Nanobody mutations against a putative nitrogen fixation-like protein from Magnetofaba australis

Target sequence: MIFLTESRYTPQERKSMKVAITSQNRKSVTQHAGKCRNYWLYTVEAGVVVNKELLELPMGQAFHDWPHGQPHPIDGVDLYITASVGQGLRNRLAQNGTHVVITEQTDLELALEEGLASLAAE

Starting nanobody: QVQLQESGGGLVQAGGSLRLSCAASERNRRIRARGWFRQAPGREREFLAQINLESGSTYYAESVKDRTTISRDNAKNTVYLEMNNLNADDTGIYFCAASYLSRTKFEDVWKYWGQGTQVTVSS

Structure prediction before any mutation:
Amino acid sequence: MIFLTESRYTPQERKSMKVAITSQNRKSVTQHAGKCRNYWLYTVEAGVVVNKELLELPMGQAFHDWPHGQPHPIDGVDLYITASVGQGLRNRLAQNGTHVVITEQTDLELALEEGLASLAAE
Amino acid sequence: QVQLQESGGGLVQAGGSLRLSCAASERNRRIRARGWFRQAPGREREFLAQINLESGSTYYAESVKDRTTISRDNAKNTVYLEMNNLNADDTGIYFCAASYLSRTKFEDVWKYWGQGTQVTVSS
């Protein structure tokens, strides 16, 4: 059997990346990542931003309040962007292989571009 | 702040070509990409093409890649869309847009939009 083309297995299917931006107000990049319950999640496939969706966590589900030792919904992201984050949460994200970007951008997409550019420079 | 204005729409014969222009009212250095979308009646807006303003690198929707060209004239703050071999499915409103992101096909992340220009393909 001959596959039609190798191109049917595009890099986009193999290189999906998840990016989270803390956004408690749902409009801009926000501070205090450990207290944040709302995130904008982006899907990036082969360097192309293909999706944006809101993740809203119930009260008591910010990292600051999260039960010790339990998986958190944001644990699996590849890139985590915020205006500020405490050292404990930063260390947890690093241990999970998450790249963390601290940004002064308040616009979500400017922050995303900054974070993606930072990752590519490594 | 940035205003985008499309031109070049109208009636086109099937098998023919379109050339659209999109002028920007000012240069915004944070805008990294300009692009084109279209919307057929009753359908969601779909991505067609984008160009990175600094590098000139292009990215196309797979469905139109073989007959579509996006280009730029940075001196005029203008981008262009050429599409060949038109058919009835190409009828719709064509929008230009601008993004802070280098590459994206997801409509919700584009920051600035033109009013759109109607393209109608006759048989």

The site comprises the target's strand residues Val48 to Lys52, helix residues Glu109, Leu110, Leu112 and Glu113, and loop residues Gly47 and Asp107. The nanobody meets it mainly through CDR3, with help from CDR1 and CDR2. Numbering is sequential along each chain, not by an antibody scheme.

Every structure and effect on binding here is computed, not measured. Each round mutates the reference, the best nanobody so far.

Round 1 changes lysine 111 to arginine. This CDR3 lysine forms salt bridges with target Asp107 and Glu109 and packs against the latter. Is the variant worth pursuing for binding?

Prediction: No, it binds worse, and the reference stays. Arginine keeps both salt bridges but loses the packing, and nanobody Val109 loses touch with target Lys52. Charge alone is apparently not enough; the broader arginine tip may fit less well.

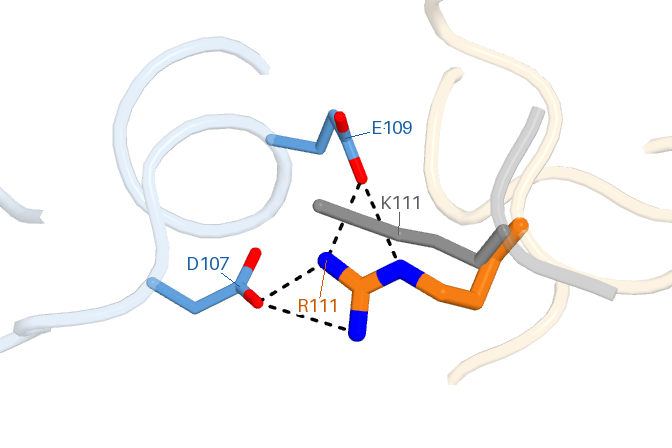
Lysine 111 to arginine, with the old side chain gray, the new one orange and target Asp107 and Glu109 blue. These views use one predicted model apiece and draw its polar contacts as dashes; the discussion ignores those that don't recur across predictions.

Round 2 changes arginine 30 to isoleucine and arginine 32 to lysine in CDR1, and serine 102 to arginine in CDR3. Arg30 rests on target Leu110 and Arg32 on target Glu113, to which Ser102 hydrogen-bonds through backbone and side chain. How is the favourability of binding affected?

Prediction: It goes down sharply, so the reference stands. Both CDR1 replacements keep their contacts. Arg102 retains the backbone bond, trading the other for packing and a salt bridge with Glu113. These contacts explain neither the drop nor which mutation causes it.

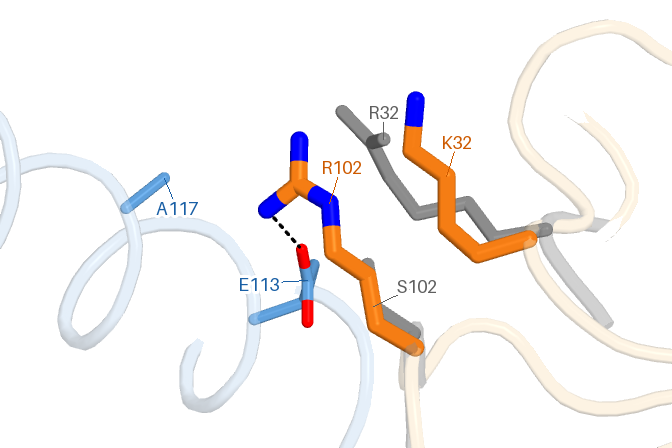
Serine 102 to arginine and arginine 32 to lysine, with target Glu113 and Ala117.

Round 3 changes phenylalanine 106 to histidine. This CDR3 ring lies against target Val50, Asn51 and Lys52. What is the binding outcome?

Prediction: An improvement, and the variant becomes the reference. Histidine keeps all three contacts and adds a hydrogen bond to the backbone of target Val50. A compact ring with polar nitrogens probably suits this partly polar stretch of strand.

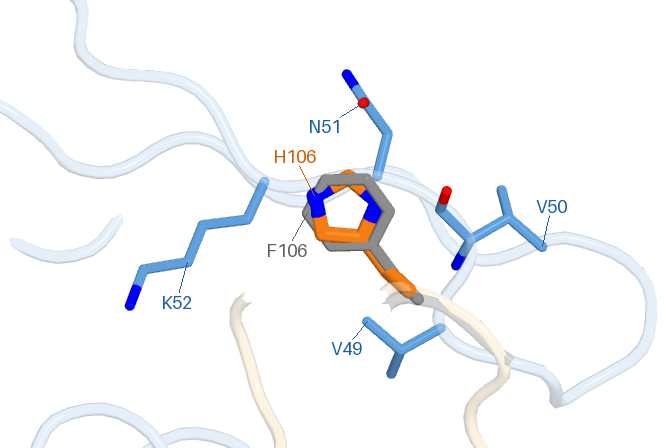
Phenylalanine 106 to histidine, with target Val49, Val50, Asn51 and Lys52.

Round 4 changes lysine 105 to threonine and valine 109 to alanine, both in CDR3. Lys105 pairs backbone to backbone with target Val49 and touches Val50, while Val109 now contacts target Tyr42, Lys52 and Glu109. Does the pair hurt binding?

Prediction: No, it helps, and both mutations enter the reference. Thr105 keeps only the backbone pairing, and Ala109 just grazes target Glu109. Nanobody Lys111 stops packing on that glutamate, but nanobody Asp108 gains a backbone hydrogen bond to target Lys52. Smaller side chains may let the loop settle better, though neither mutation can be credited alone.

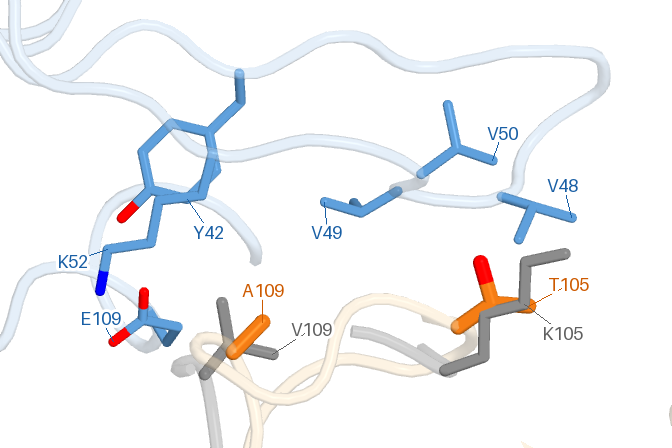
Lysine 105 to threonine and valine 109 to alanine, with target Tyr42, Val48 to Val50, Lys52 and Glu109.

Round 5 changes arginine 32 to lysine, threonine 105 to lysine and histidine 106 to tyrosine. In the reference, Arg32 has a salt bridge to target Glu113, Thr105 pairs with target Val49, and His106 touches target Val50 and Asn51. Is this combination worth pursuing?

Prediction: No, it binds far worse and is dropped. Tyr106 spreads over target Tyr42 and Val49 to Lys52 and hydrogen-bonds to Glu109, while nanobody Lys105 and Lys111 regain their packing. However, the salt bridge from position 32 and the Asp108 backbone bond disappear. Those losses may outweigh the added contact.

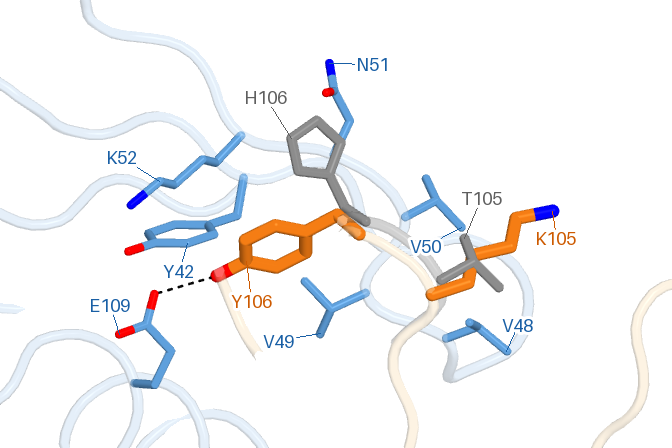
Histidine 106 to tyrosine and threonine 105 to lysine, with target Tyr42, Val48 to Lys52 and Glu109.

Round 6 changes leucine 101 to lysine, serine 102 to isoleucine and alanine 109 to serine. Leu101 sits among target Val49, Glu109, Leu112 and Glu113. Ser102 bonds to Glu113, and Ala109 brushes target Glu109. What happens to the favourability of binding?

Prediction: It falls steeply, with no reliable bound structure, and the reference holds. Plausibly, lysine brings a charge against the target's valine and leucine, while isoleucine cannot replace serine's side-chain hydrogen bond.

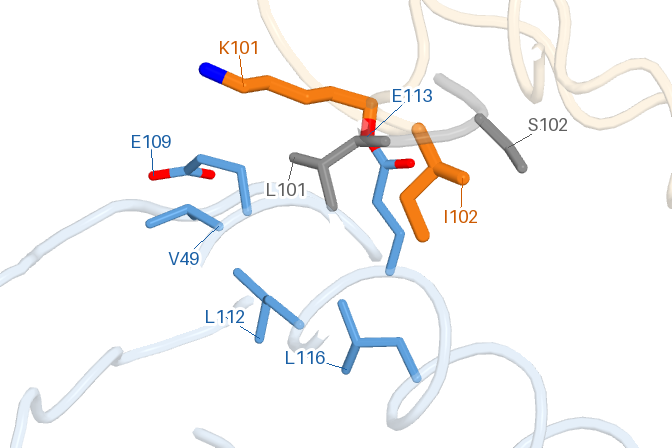
Leucine 101 to lysine and serine 102 to isoleucine, with target Val49, Glu109, Leu112, Glu113 and Leu116.

Round 7 changes tyrosine 100 to glutamate and leucine 101 to phenylalanine. Tyr100, in CDR3, covers target Asp107, Glu109 and Leu110, and Leu101 lies between the target's strand and helix. What does this do to binding?

Prediction: A large reduction, with an uncertain docking position, so neither is kept. Glutamate would face two acidic target residues, and phenylalanine may be too bulky for leucine's niche. Either could be responsible.

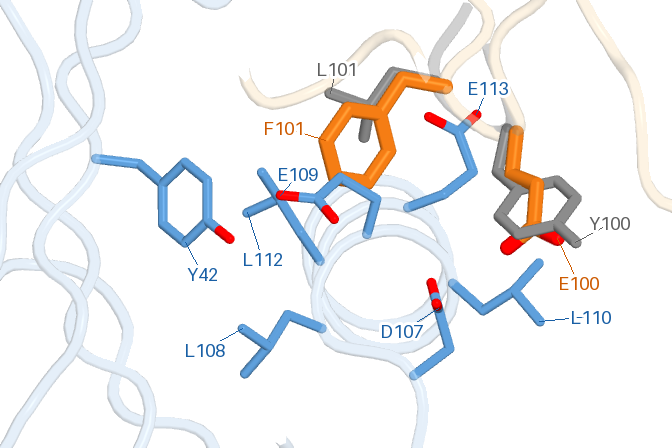
Tyrosine 100 to glutamate and leucine 101 to phenylalanine, overlaid on the reference pose, with target Tyr42, Asp107 to Leu110, Leu112 and Glu113.

Round 8 changes arginine 32 to leucine, glutamate 54 to arginine and tyrosine 100 to phenylalanine. Arg32 pairs with target Glu113, Glu54 in CDR2 has no steady partner, and Tyr100 lies on target Asp107, Glu109 and Leu110. Would ordering this variant cost binding?

Prediction: Yes, binding suffers badly, and the reference is retained. No dependable complex emerges. Losing the positive charge beside Glu113 is one possible cause, but this round cannot separate the mutations.

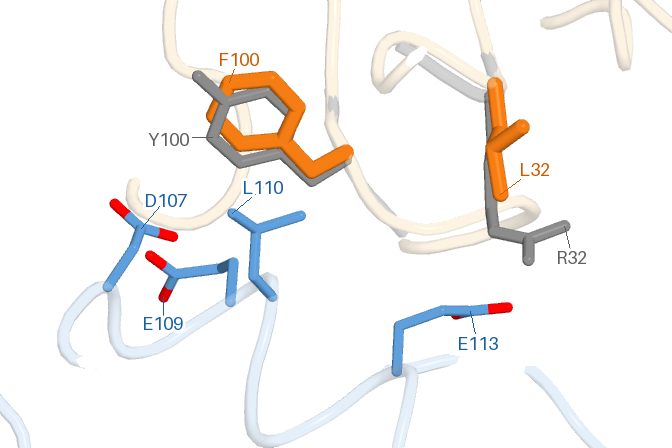
Tyrosine 100 to phenylalanine and arginine 32 to leucine, overlaid on the reference pose, with target Asp107, Glu109, Leu110 and Glu113.

Round 9 changes aspartate 108 to arginine. This CDR3 residue hydrogen-bonds through its backbone to target Lys52. Is the variant worth taking further?

Prediction: No, it binds far worse and is set aside. Its placement on the target is uncertain. Although the original bond uses the backbone, the side chain evidently matters: arginine may repel Lys52 or disturb the loop's shape.

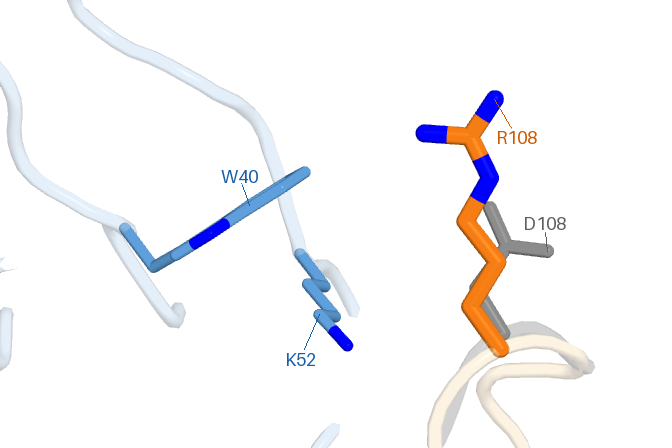
Aspartate 108 to arginine, overlaid on the reference pose, with target Trp40 and Lys52.

Round 10 changes serine 102 to asparagine. The serine bonds to target Glu113 through backbone and side chain. How does the favourability of binding respond?

Prediction: It is essentially unaffected, and the reference stays. Asparagine keeps both bonds and adds packing on Glu113, while nanobody Arg32 loses its salt bridge there. The gain and loss may cancel.

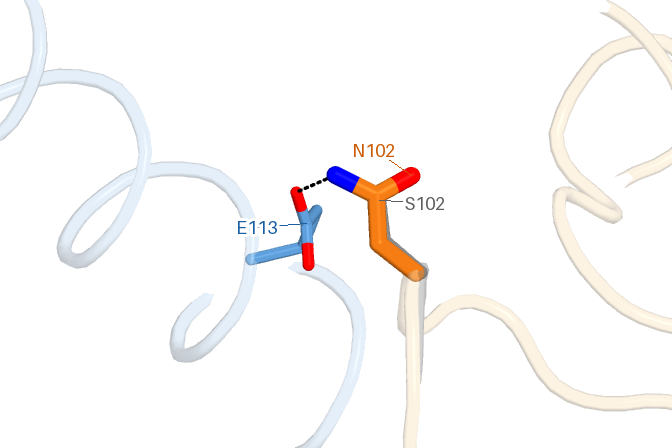
Serine 102 to asparagine, with target Glu113.

Round 11 changes arginine 32 to leucine and tyrosine 100 to phenylalanine. The arginine packs and pairs with target Glu113, and the tyrosine contacts target Asp107, Glu109 and Leu110. What is the outcome for binding?

Prediction: A large reduction, without a trustworthy pose, leaving the reference in place. The mutation at position 54 is therefore not needed for a loss like that of round 8.

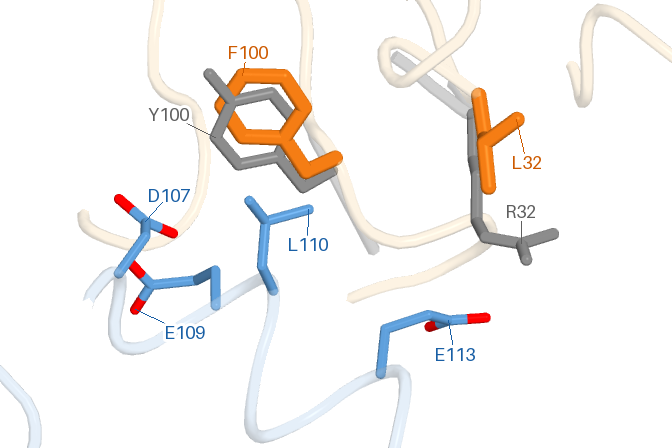
Arginine 32 to leucine and tyrosine 100 to phenylalanine, overlaid on the reference pose, with target Asp107, Glu109, Leu110 and Glu113.

Round 12 changes arginine 30 to lysine, arginine 32 to lysine and aspartate 108 to glutamine. The original residues engage target Leu110, Glu113 and Lys52, respectively. Do these mutations hurt binding?

Prediction: Yes, severely, and none is carried forward. The bound arrangement is unresolved. Lysine preserves charge but lacks arginine's flat hydrogen-bonding group, and glutamine removes a negative charge near Lys52. Any of these might contribute.

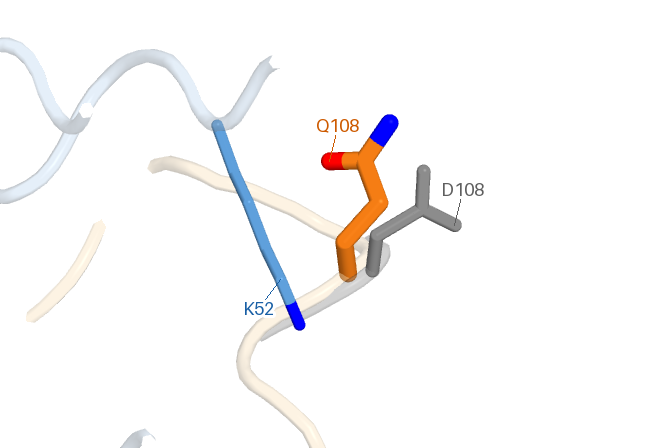
Aspartate 108 to glutamine, overlaid on the reference pose, with target Lys52.

Round 13 changes only tyrosine 100 to phenylalanine, at the ring that covers target Asp107, Glu109 and Leu110. Is it worth pursuing?

Prediction: Not for binding, which is about the same, so the reference keeps tyrosine. Phenylalanine makes the same contacts, suggesting that the hydroxyl is dispensable. This points to arginine 32 to leucine as the damaging mutation in round 11, at least in that pairing.

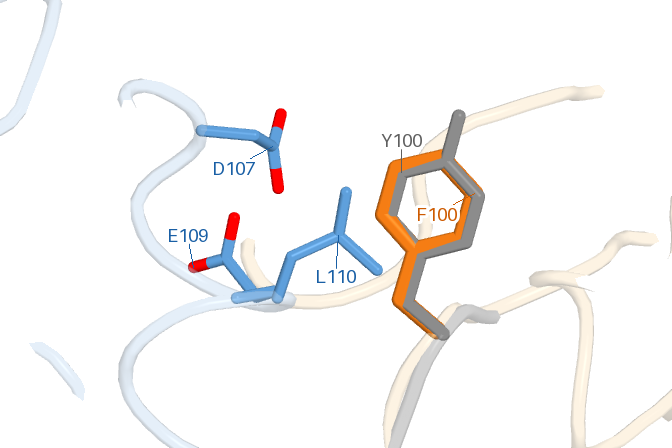
Tyrosine 100 to phenylalanine, with target Asp107, Glu109 and Leu110.

Round 14 changes asparagine 28 to aspartate in CDR1, serine 55 to aspartate in CDR2 and tryptophan 110 to tyrosine in CDR3. None of the original residues steadily touches the target. How is the favourability of binding affected?

Prediction: It goes up, and all three join the reference. The new residues make no steady contact either, so contacts do not explain the gain. An indirect effect on loop shape is possible.

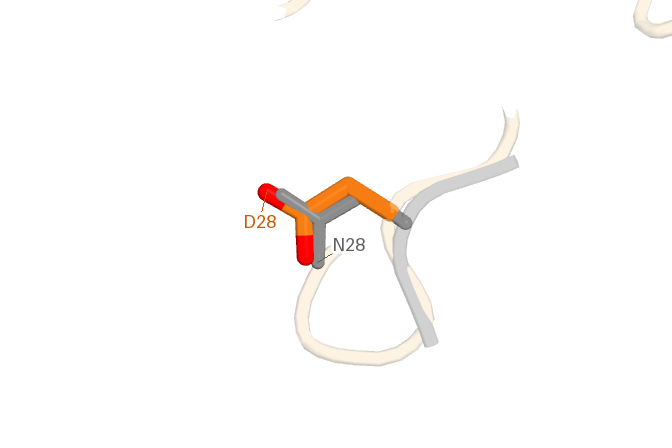
Asparagine 28 to aspartate, with no target residue near enough to draw.

Round 15 changes alanine 109 to lysine. The nanobody's alanine only skims target Glu109. What is the binding outcome?

Prediction: A large reduction, with no convincing placement, and the reference stands. Despite the nearby glutamate, a long, positive side chain may be crowded here or repelled by target Lys52.

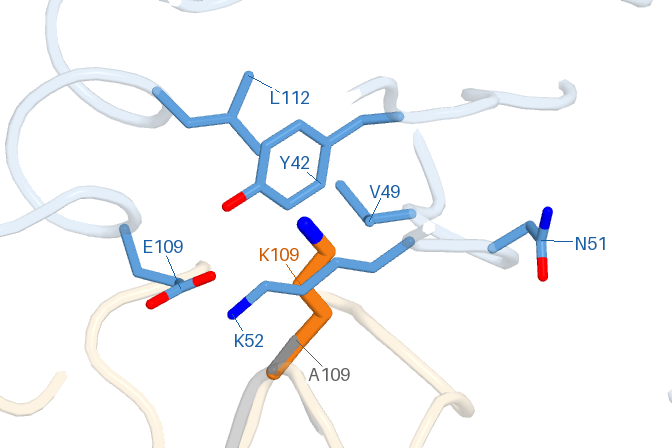
Alanine 109 to lysine, overlaid on the reference pose, with target Tyr42, Val49, Asn51, Lys52, Glu109 and Leu112.

Round 16 changes tyrosine 100 to phenylalanine, serine 102 to threonine and lysine 111 to tyrosine. Tyr100 rests on target Asp107, Glu109 and Leu110, Ser102 bonds to Glu113, and Lys111 forms salt bridges with Asp107 and Glu109. Would ordering this set cost binding?

Prediction: Yes, binding suffers greatly, no firm pose is found, and the reference remains. Since phenylalanine was tolerated earlier, suspicion falls on removing lysine's charge or adding threonine's branch.

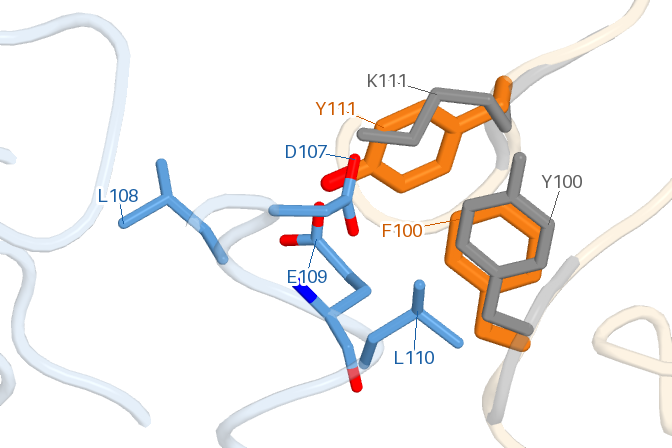
Tyrosine 100 to phenylalanine and lysine 111 to tyrosine, overlaid on the reference pose, with target Asp107 to Leu110.

The best design overall comes from round 14 and carries Asp28, Asp55, Thr105, His106, Ala109 and Tyr110. It is predicted to bind far better than the starting nanobody, with a confidently modelled interface in which His106 hydrogen-bonds to target Asn51.

Final nanobody: QVQLQESGGGLVQAGGSLRLSCAASERDRRIRARGWFRQAPGREREFLAQINLEDGSTYYAESVKDRTTISRDNAKNTVYLEMNNLNADDTGIYFCAASYLSRTTHEDAYKYWGQGTQVTVSS

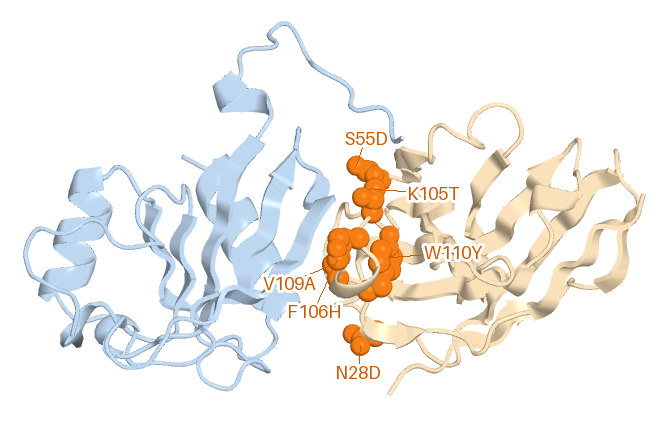
The final complex, with the target pale blue, the nanobody pale orange and side chains that differ from the start as orange spheres.

Against the target's acidic residues, the predictions favor nanobody Arg32 beside Glu113 and Lys111 between Asp107 and Glu109. They favor an aromatic ring at nanobody position 100, either tyrosine or phenylalanine, and serine or asparagine at 102 to bond with Glu113. Leu101, between target Val49 and Leu112, and Arg30, on target Leu110, are best retained, though neither is tested alone.

Along the target's strand, the favored nanobody bonds to the backbone of Val49 through Arg103, Thr104 and Thr105, with Tyr59 resting on Val48. It presents histidine at 106, keeps aspartate at 108 near target Lys52, and has a small residue at 109. The predictions argue against arginine at nanobody positions 108 and 111, lysine at 109 and, from combined mutations only, replacing Arg32. An added contact or a conserved charge is no guarantee of better predicted binding.